Scientist: The target is the RsbT co-antagonist protein RsbRD N-terminal domain-containing protein from Nitrospirota: MLASRLVRLIEQHSEQLSRELSEKVWNSPRCSDLHKVPPDELRARASEIYRNLSDWLLDKPETEVEERYTELGARRAGQGVAFSHFLWAITETKAHMCAFIQREGLSESAVELHGELELIYLVNKFFDRALYYAAVGYERERTRIGTNLRRRKDDAQKVYL

The starting design is an 87-residue minibinder: MSASAARIFVEAYAEIKRLLRAEVERTRDEELKRLFREFQAAFRDFVAAYERVARTGTPEAWAELERALAEIRERRMPAILQQIRSQ

Predicted complex (target, then binder):
């Protein structure tokens, strides 16, 4: 409740925040495989989170969070992004958001500090769930790709001897 | 929860404790004083759990840290804030 100002501030600055994050992850050697992702896609995915933060933290049902991040994980696997690079980018997104909250939450009362902490807690819990679903989607897509390669080998052998 | 997130909570609750102490020392509200002592105990437990995580990093240490944080977030702070509002 107390954190409504900070949530709105993040949403109002979503263009700036998504640009900053996109540049940070694009230039990081720890997630260089993101160069395999169209830059507009990286920006759009980041912008969607920042622009709709209150929805993601408070309103969206668990099934929608699951579907969204399972799909993202599958997409990164299909694009050939290494899993560790994908995880680094998600971790940087969380850190970037928490840094903004701390910078903009210059509070000197116990009530205001508690509200800031509650927002940080919600953000951390959200990204814990997002990471889990992203890993599930990534693993499923890797398995699907491997199965298709085995099936193609079997078909090519066409062994009616 | 990450180690960096845990440090943020330790540092911020330490500052919250400092600010609340100043207010509690001025009040005649004995219930608020009691709730603050309970928070102090819960915060001590949280710090001890954080130090164990930093030293060992075991799953058991992390579980203790999460329980100690939940005690502060879900019980001790809400009780204090509600008591302050009732004044």
């Amino acid at each position: 409740m107390l954190a409504s100002r900070l949530v709105r501030l993040i949403e109002q600055h979503s263009e700036q925040l998504s640009r900053e994050l996109s540049e940070k992850v694009w230039n990081s050697p720890r997630c260089s495989d993101l160069h395999k992702v169209p830059p507009d896609e990286l920006r759009a995915r980041a912008s969607e989170i920042y622009r709709n933060l209150s929805d993601w933290l408070l309103d969206k049902p668990e099934t929608e969070v699951e579907e969204r991040y399972t799909e993202l994980g599958a997409r990164r696997a299909g694009q050939g992004v290494a899993f560790s690079h994908f995880l680094w980018a998600i971790t940087e997104t969380k850190a970037h958001m928490c840094a903004f909250i701390q910078r903009e939450g210059l509070s000197e009362s116990a009530v205001e500090l508690h509200g800031e902490l509650e927002l940080i807690y919600l953000v951390n819990k959200f990204f814990d769930r997002a990471l889990y679903y992203a890993a599930v989607g990534y693993e499923r897509e890797r398995t699907r790709i491997g199965t298709n390669l085995r099936r193609r080998k079997d078909d090519a052998q066409k062994v009616y001897l | 929860m990450s180690a960096s997130a845990a440090r943020i909570f330790v540092e911020a609750y330490a500052e919250i404790k400092r600010l609340l102490r100043a207010e509690v020392e001025r009040t005649r509200d004995e219930e608020l004083k009691r709730l603050f002592r309970e928070f102090q105990a819960a915060f001590r437990d949280f710090v001890a759990a954080y130090e164990r995580v930093a030293r060992t990093g075991t799953p058991e240490a992390w579980a203790e840290l999460e329980r100690a944080l939940a005690e502060i977030r879900e019980r001790r702070m809400p009780a204090i804030l509600q008591q302050i509002r009732s004044q």

Where do they meet?

Colleague: Along a largely helical stretch of the target. Binder helix 1 covers target Ser109, Ala110, Leu113, His114, Leu117 and Tyr121, while helix 3 meets target Val111, His114, Glu118 and Tyr121. All structures and outcomes here are computed predictions, untested by experiment.

Scientist: What does Leu81Val do in binder helix 3?

Colleague: Predicted affinity increases greatly, making this the best design so far. Valine keeps leucine's contacts with target Val111 and His114, and binder Ile84 now reaches Val111 too. The shorter side chain may let the helix settle closer.

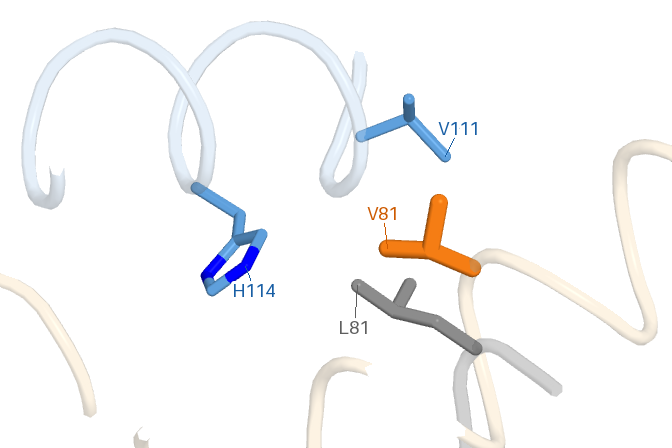
Leu81Val beside target Val111 and His114, with the old side chain gray, the new one orange and target residues blue. The close-ups each come from a single predicted structure, whose polar contacts are dashed; a bond that most other predictions lack is treated as absent in the text.

Scientist: And adding Phe9Leu and Leu19Phe in helix 1?

Colleague: Predicted affinity decreases sharply, so the pair is dropped. The binder sits differently: residue 9 moves from target Leu117 and Tyr121 to Glu118 and Leu122, and residue 19 leaves target Ser109 and Ala110 without finding a steady partner.

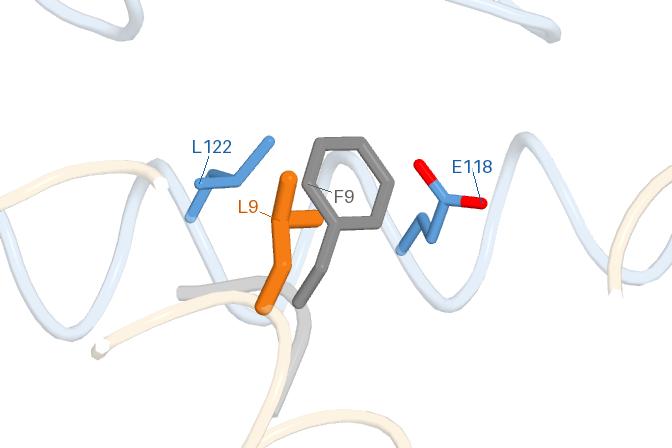
Phe9Leu near target Glu118 and Leu122, with the old binder laid onto the new pose.

Scientist: What about Phe9Leu with Ala12Gly?

Colleague: That brings a large increase in predicted affinity, and both are kept. Binder Leu9 holds target Leu117 but releases Tyr121, while Gly12 only grazes target Leu113 and Leu117, where alanine rested against the latter. Binder Ala5 gains target Asn124, and hydrogen bonds link the binder's Met1 backbone to target Asp128 and binder Tyr13 to target His114. Less bulk may let helix 1 lie closer, though neither mutation earns the credit alone.

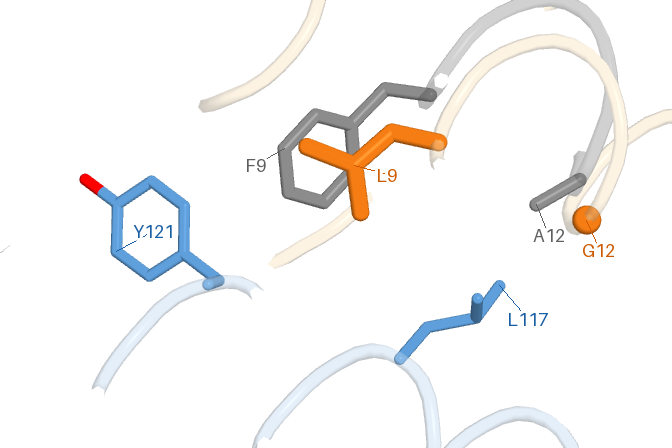
Phe9Leu and Ala12Gly with target Leu117 and Tyr121.

Scientist: How about Ala5Asp, Ala61Ser and Ile72Leu?

Colleague: Predicted affinity increases, and all three join the best design so far. In helix 1, Asp5 stays against target Asn124 and adds a salt bridge to Lys94, despite the target's nearby negative Asp128. Binder Ile8 gains target Ile120 and binder Ile16 gains target Leu117, while Tyr13 loses its hydrogen bond. Positions 61 and 72 in helix 3 make no steady target contact, so the bridge is a plausible but unproven cause.

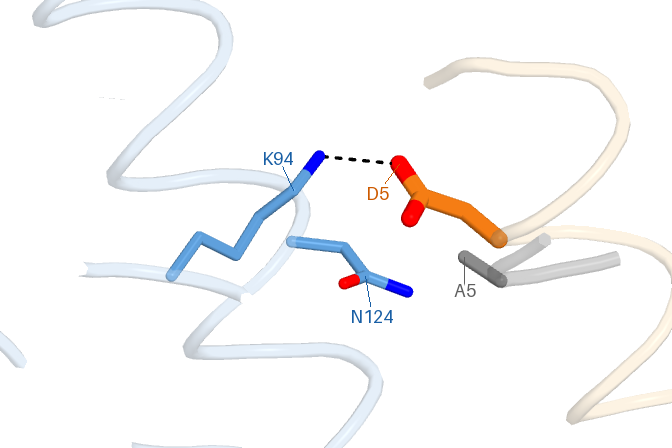
Ala5Asp with target Lys94 and Asn124.

Scientist: What happens with Gly12Trp, Leu19Tyr and Leu69Ile?

Colleague: Predicted affinity decreases steeply, and none is kept. The mutant cannot be placed reliably. Tryptophan may not fit where glycine skims target Leu113 and Leu117, but the other mutations also alter contact residues, including binder Leu69 against target Tyr121.

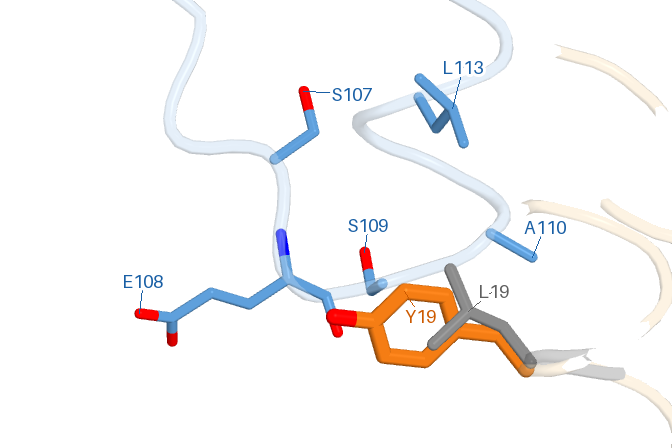
Leu19Tyr near target Ser109, Ala110 and Leu113, with the mutant laid onto the earlier pose.

Scientist: And Leu20Lys, Glu66Ala and Val81Ala?

Colleague: They are rejected, with a large decrease in predicted affinity. The pose is uncertain. Previously, binder Leu20 and Val81 met target Ala110 and Val111, and binder Glu66 paired with target Lys125. Charging a nonpolar contact, trimming another or removing the salt bridge could each hurt.

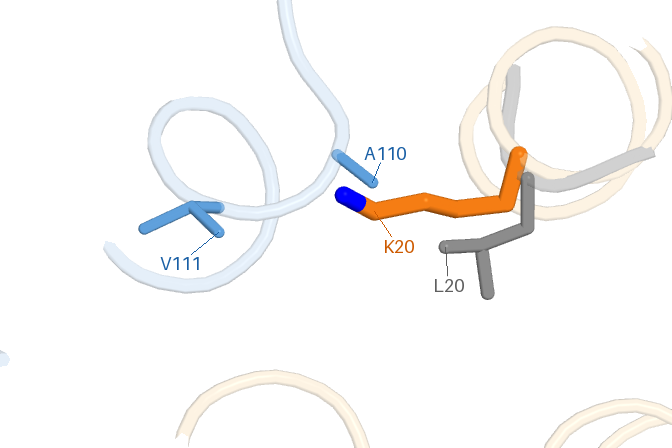
Leu20Lys near target Ala110 and Val111, with the mutant laid onto the earlier pose.

Scientist: What does Ile16Tyr do alone?

Colleague: It greatly decreases predicted affinity, so isoleucine stays. Tyrosine retains target Leu113 and His114 but trades Leu117 for Ala110. Binder Leu9 also loses target Leu117, and binder Leu19 loses target Ala110, suggesting that the ring displaces its helix 1 neighbours.

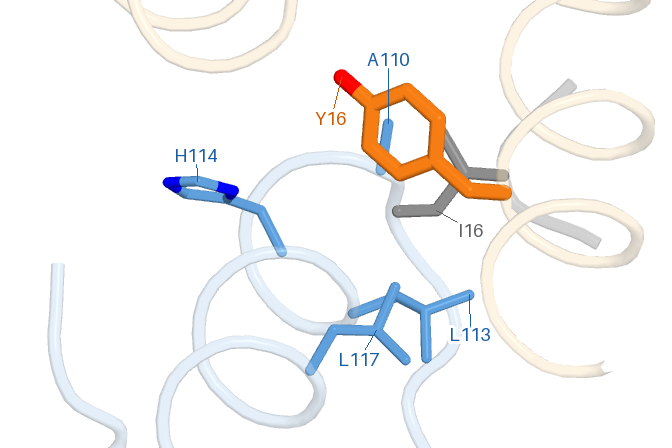
Ile16Tyr among target Ala110, Leu113, His114 and Leu117.

Scientist: How does the mutant with Asp5Ser, Ile16Leu and Leu19Tyr fare?

Colleague: Its predicted affinity decreases, and it is set aside. Ser5 replaces the salt bridge with hydrogen bonds to target Lys94 and Asn124. Binder residues 9 and 16 both lose target Leu117. Tyr19 adds target Glu108 and Leu113 and a hydrogen bond to the Ser107 backbone, apparently without making up the loss.

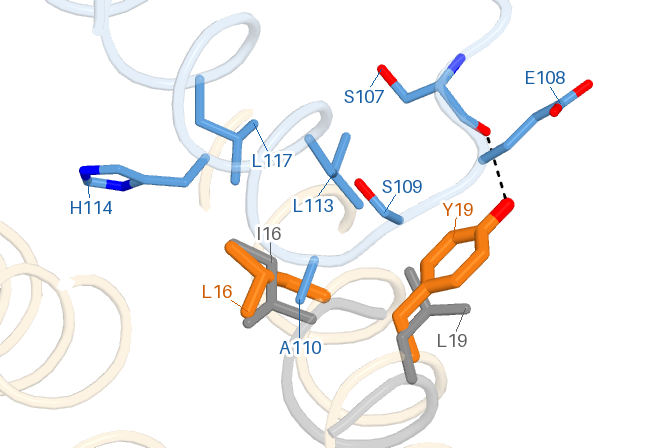
Leu19Tyr and Ile16Leu with target Ser107, Ala110, Leu113 and Leu117.

Scientist: What about Met1Leu, Ala3Leu and Ala54Lys?

Colleague: Predicted affinity decreases, so none carries forward. The binder's first residue keeps its backbone hydrogen bond to target Asp128, and positions 3 and 54, in helices 1 and 2, remain without steady target partners. The contacts don't explain this result.

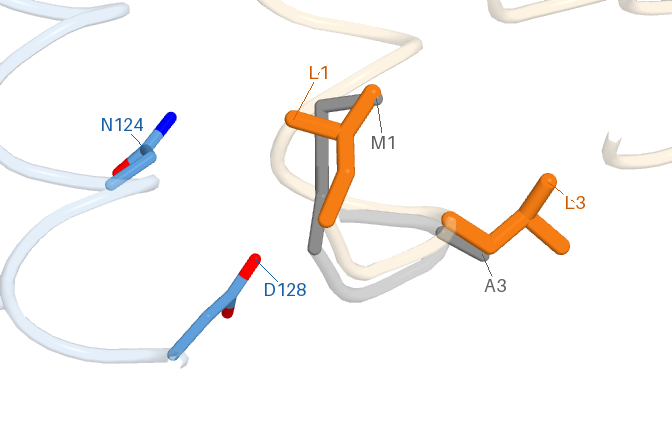
Met1Leu and Ala3Leu with target Asn124 and Asp128.

Scientist: And Ile8Lys in helix 1?

Colleague: Predicted affinity is essentially unchanged, and isoleucine stays. Lysine gives up target Ile120 and just brushes Gln102, while binder Leu9 loses target Leu117. Those nonpolar contacts seem dispensable in this mutant.

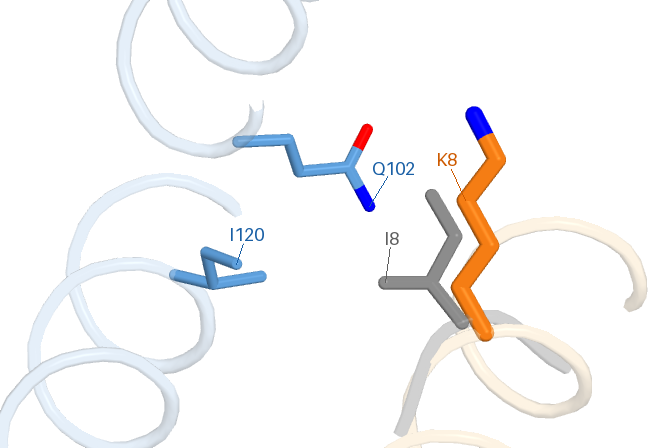
Ile8Lys with target Gln102 and Ile120.

Scientist: What comes of Glu15Asp, Ile16Met and Leu69Phe?

Colleague: A decrease in predicted affinity, so they are dropped. The shorter Asp15 hardly reaches target Leu113, Met16 exchanges target Leu117 for Ala110, and Phe69 still meets target Tyr121. Among other shifts, binder Glu66 loses its bridge to target Lys125. No single mutation can be blamed.

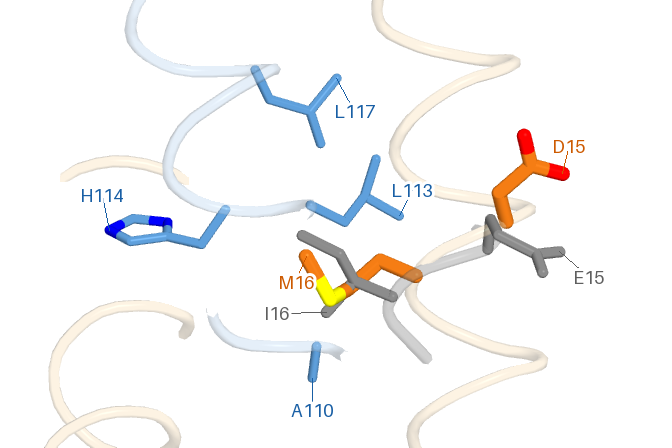
Ile16Met and Glu15Asp with target Ala110, Leu113, His114 and Leu117.

Scientist: What about Leu19Tyr by itself?

Colleague: Predicted affinity decreases sharply, so leucine remains. Tyrosine keeps target Ala110 but swaps Ser109 for Leu113. Farther away, binder Ile8 leaves target Ile120 and the Glu66 bridge breaks, so accommodating the ring may disturb the wider interface.

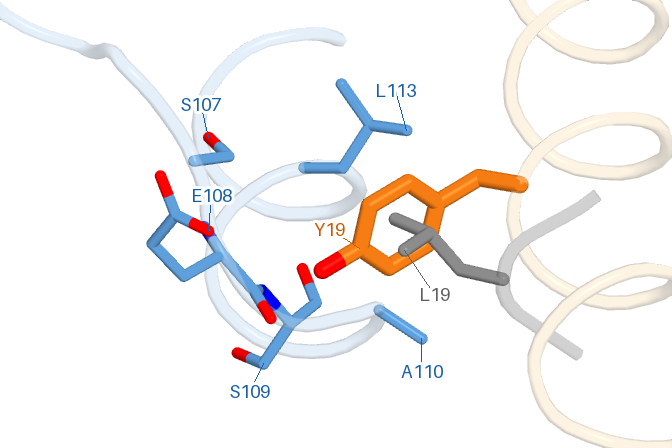
Leu19Tyr with target Ser107, Glu108, Ser109, Ala110 and Leu113.

Scientist: And Met1Lys with Arg73Leu?

Colleague: The decrease in predicted affinity is large, and both are discarded. In helix 3, Leu73 touches target Glu118 and Tyr121 but cannot form arginine's salt bridge to Glu118. Lys1 loses the backbone bond to target Asp128, and binder Glu66 trades its bridge for a hydrogen bond to target Tyr121. Lost charge pairing probably contributes.

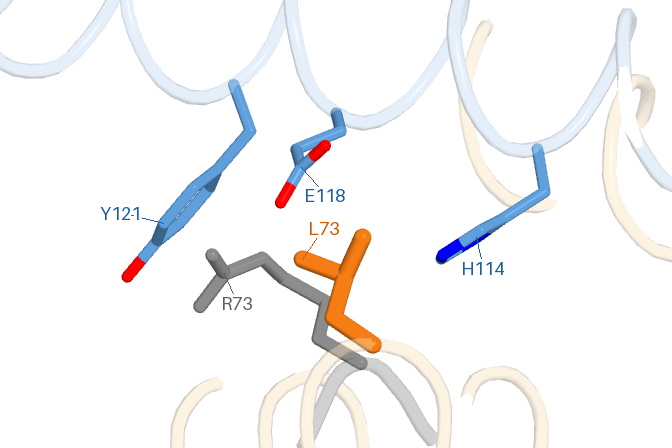
Arg73Leu with target His114, Glu118 and Tyr121.

Scientist: What does Met77His do in helix 3?

Colleague: It strongly decreases predicted affinity, so methionine is retained. No dependable pose emerges. Methionine lies against target His114, and a stiffer, more polar ring may be unable to reproduce that fit.

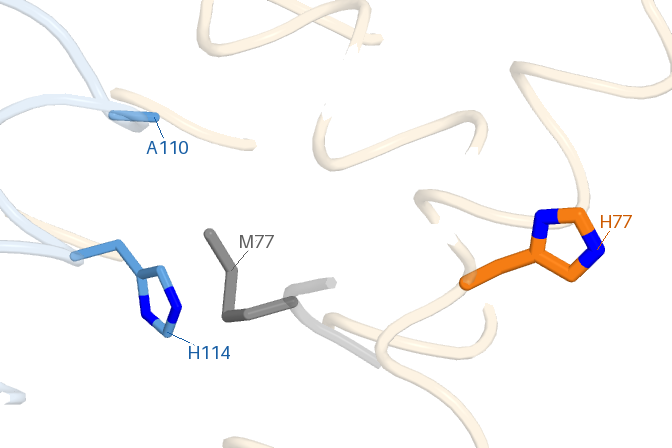
Met77His near target Ala110 and His114, with the mutant laid onto the earlier pose.

Scientist: How about Leu19Ile and Glu66Tyr?

Colleague: Predicted affinity decreases greatly, and neither is kept. Ile19, branched nearer the backbone, leaves target Ser109 and only skims Ala110 and Leu113. Tyr66 loses the bridge to target Lys125 and finds no steady replacement. Binder Leu69 and Ile84 also release target Tyr121 and Val111, suggesting that helix 3 loosens.

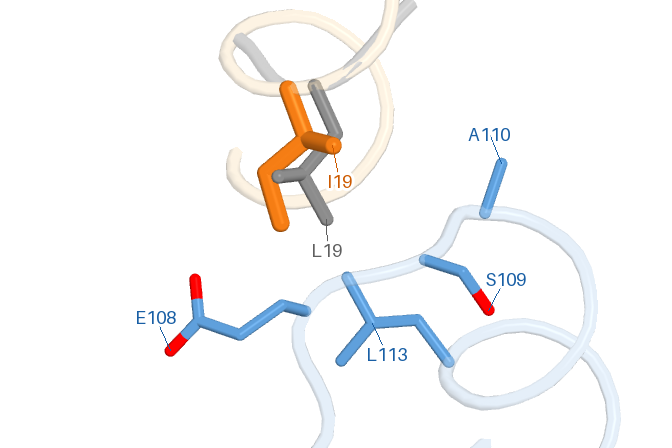
Leu19Ile with target Glu108, Ser109, Ala110 and Leu113.

Scientist: And Tyr13Phe with Leu19Glu?

Colleague: Together they decrease predicted affinity and are left out. Phe13 meets target Leu117 as tyrosine did, while Glu19 brings a charge against the target's nonpolar Ala110 and Leu113, probably a poor match. Binder Ile16 loses target Leu117, and the Glu66 bridge disappears.

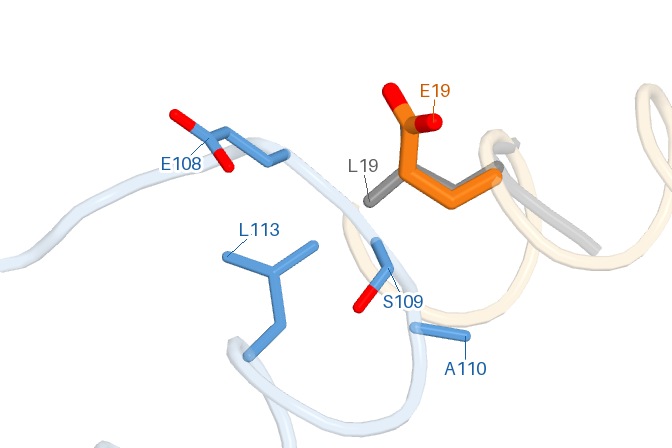
Leu19Glu with target Glu108, Ser109, Ala110 and Leu113.

Scientist: What if Leu19Glu comes with Ile8Glu and Gly12Ala?

Colleague: Predicted affinity decreases steeply, so the best design so far stands. Glu8 loses target Ile120, Ala12 presses on target Leu117, and Glu19 adds target Leu113. Binder Met1 and Asp5 let go of target Asp128, Lys94 and Asn124. The restored methyl group may lift the start of helix 1, though the new charges could also matter.

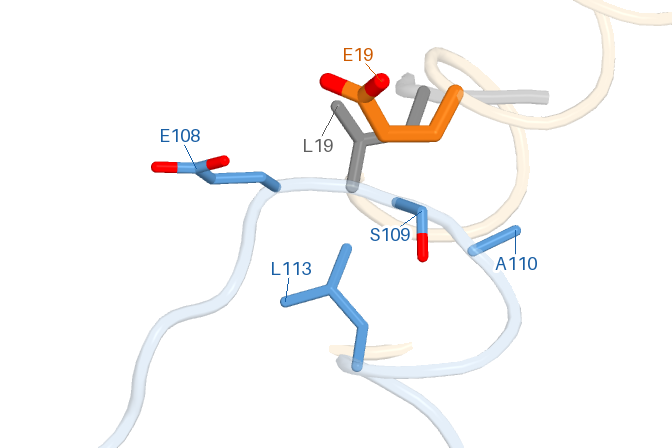
Leu19Glu beside target Glu108, Ser109, Ala110 and Leu113.

Scientist: And Leu19Ala with Leu20Lys?

Colleague: There is a large decrease in predicted affinity, and both are rejected. The binder's placement is unresolved. Both leucines covered target Ala110, so shrinking one and charging the other plausibly removes a nonpolar anchor.

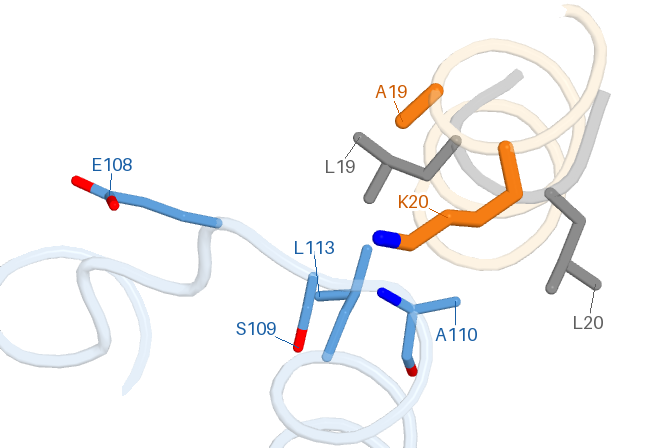
Leu19Ala and Leu20Lys near target Ser109, Ala110 and Leu113, with the mutant laid onto the earlier pose.

Scientist: Which design ranks highest overall?

Colleague: The one carrying Ala5Asp, Phe9Leu, Ala12Gly, Ala61Ser, Ile72Leu and Leu81Val, with predicted affinity far above the start: MSASDARILVEGYAEIKRLLRAEVERTRDEELKRLFREFQAAFRDFVAAYERVARTGTPESWAELERALAELRERRMPAIVQQIRSQ

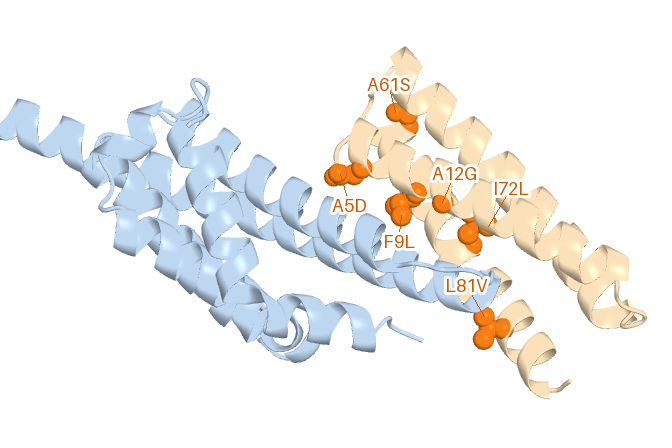
The final complex, with the target pale blue, the binder pale orange and side chains that differ from the start as orange spheres.

Scientist: So what does this target want from a binder?

Colleague: The predictions favor modestly sized nonpolar side chains along target Ala110, Val111, Leu113, His114 and Leu117. In binder helix 1, that means Leu9, Ile16, Leu19 and Leu20, with tiny Gly12 among them. In helix 3, it means Met77 and Val81, supported by Ile84.

They also favor complementary charges around that strip: binder Asp5, Glu66 and Arg73 facing target Lys94, Lys125 and Glu118, respectively, although no mutant isolates any of these bridges.

The clearest things to avoid are tyrosine at binder position 16 or 19, histidine at 77 and the longer leucine at 81. Combined mutants also argue, less directly, against bulk at 12 and charge at 19 or 20.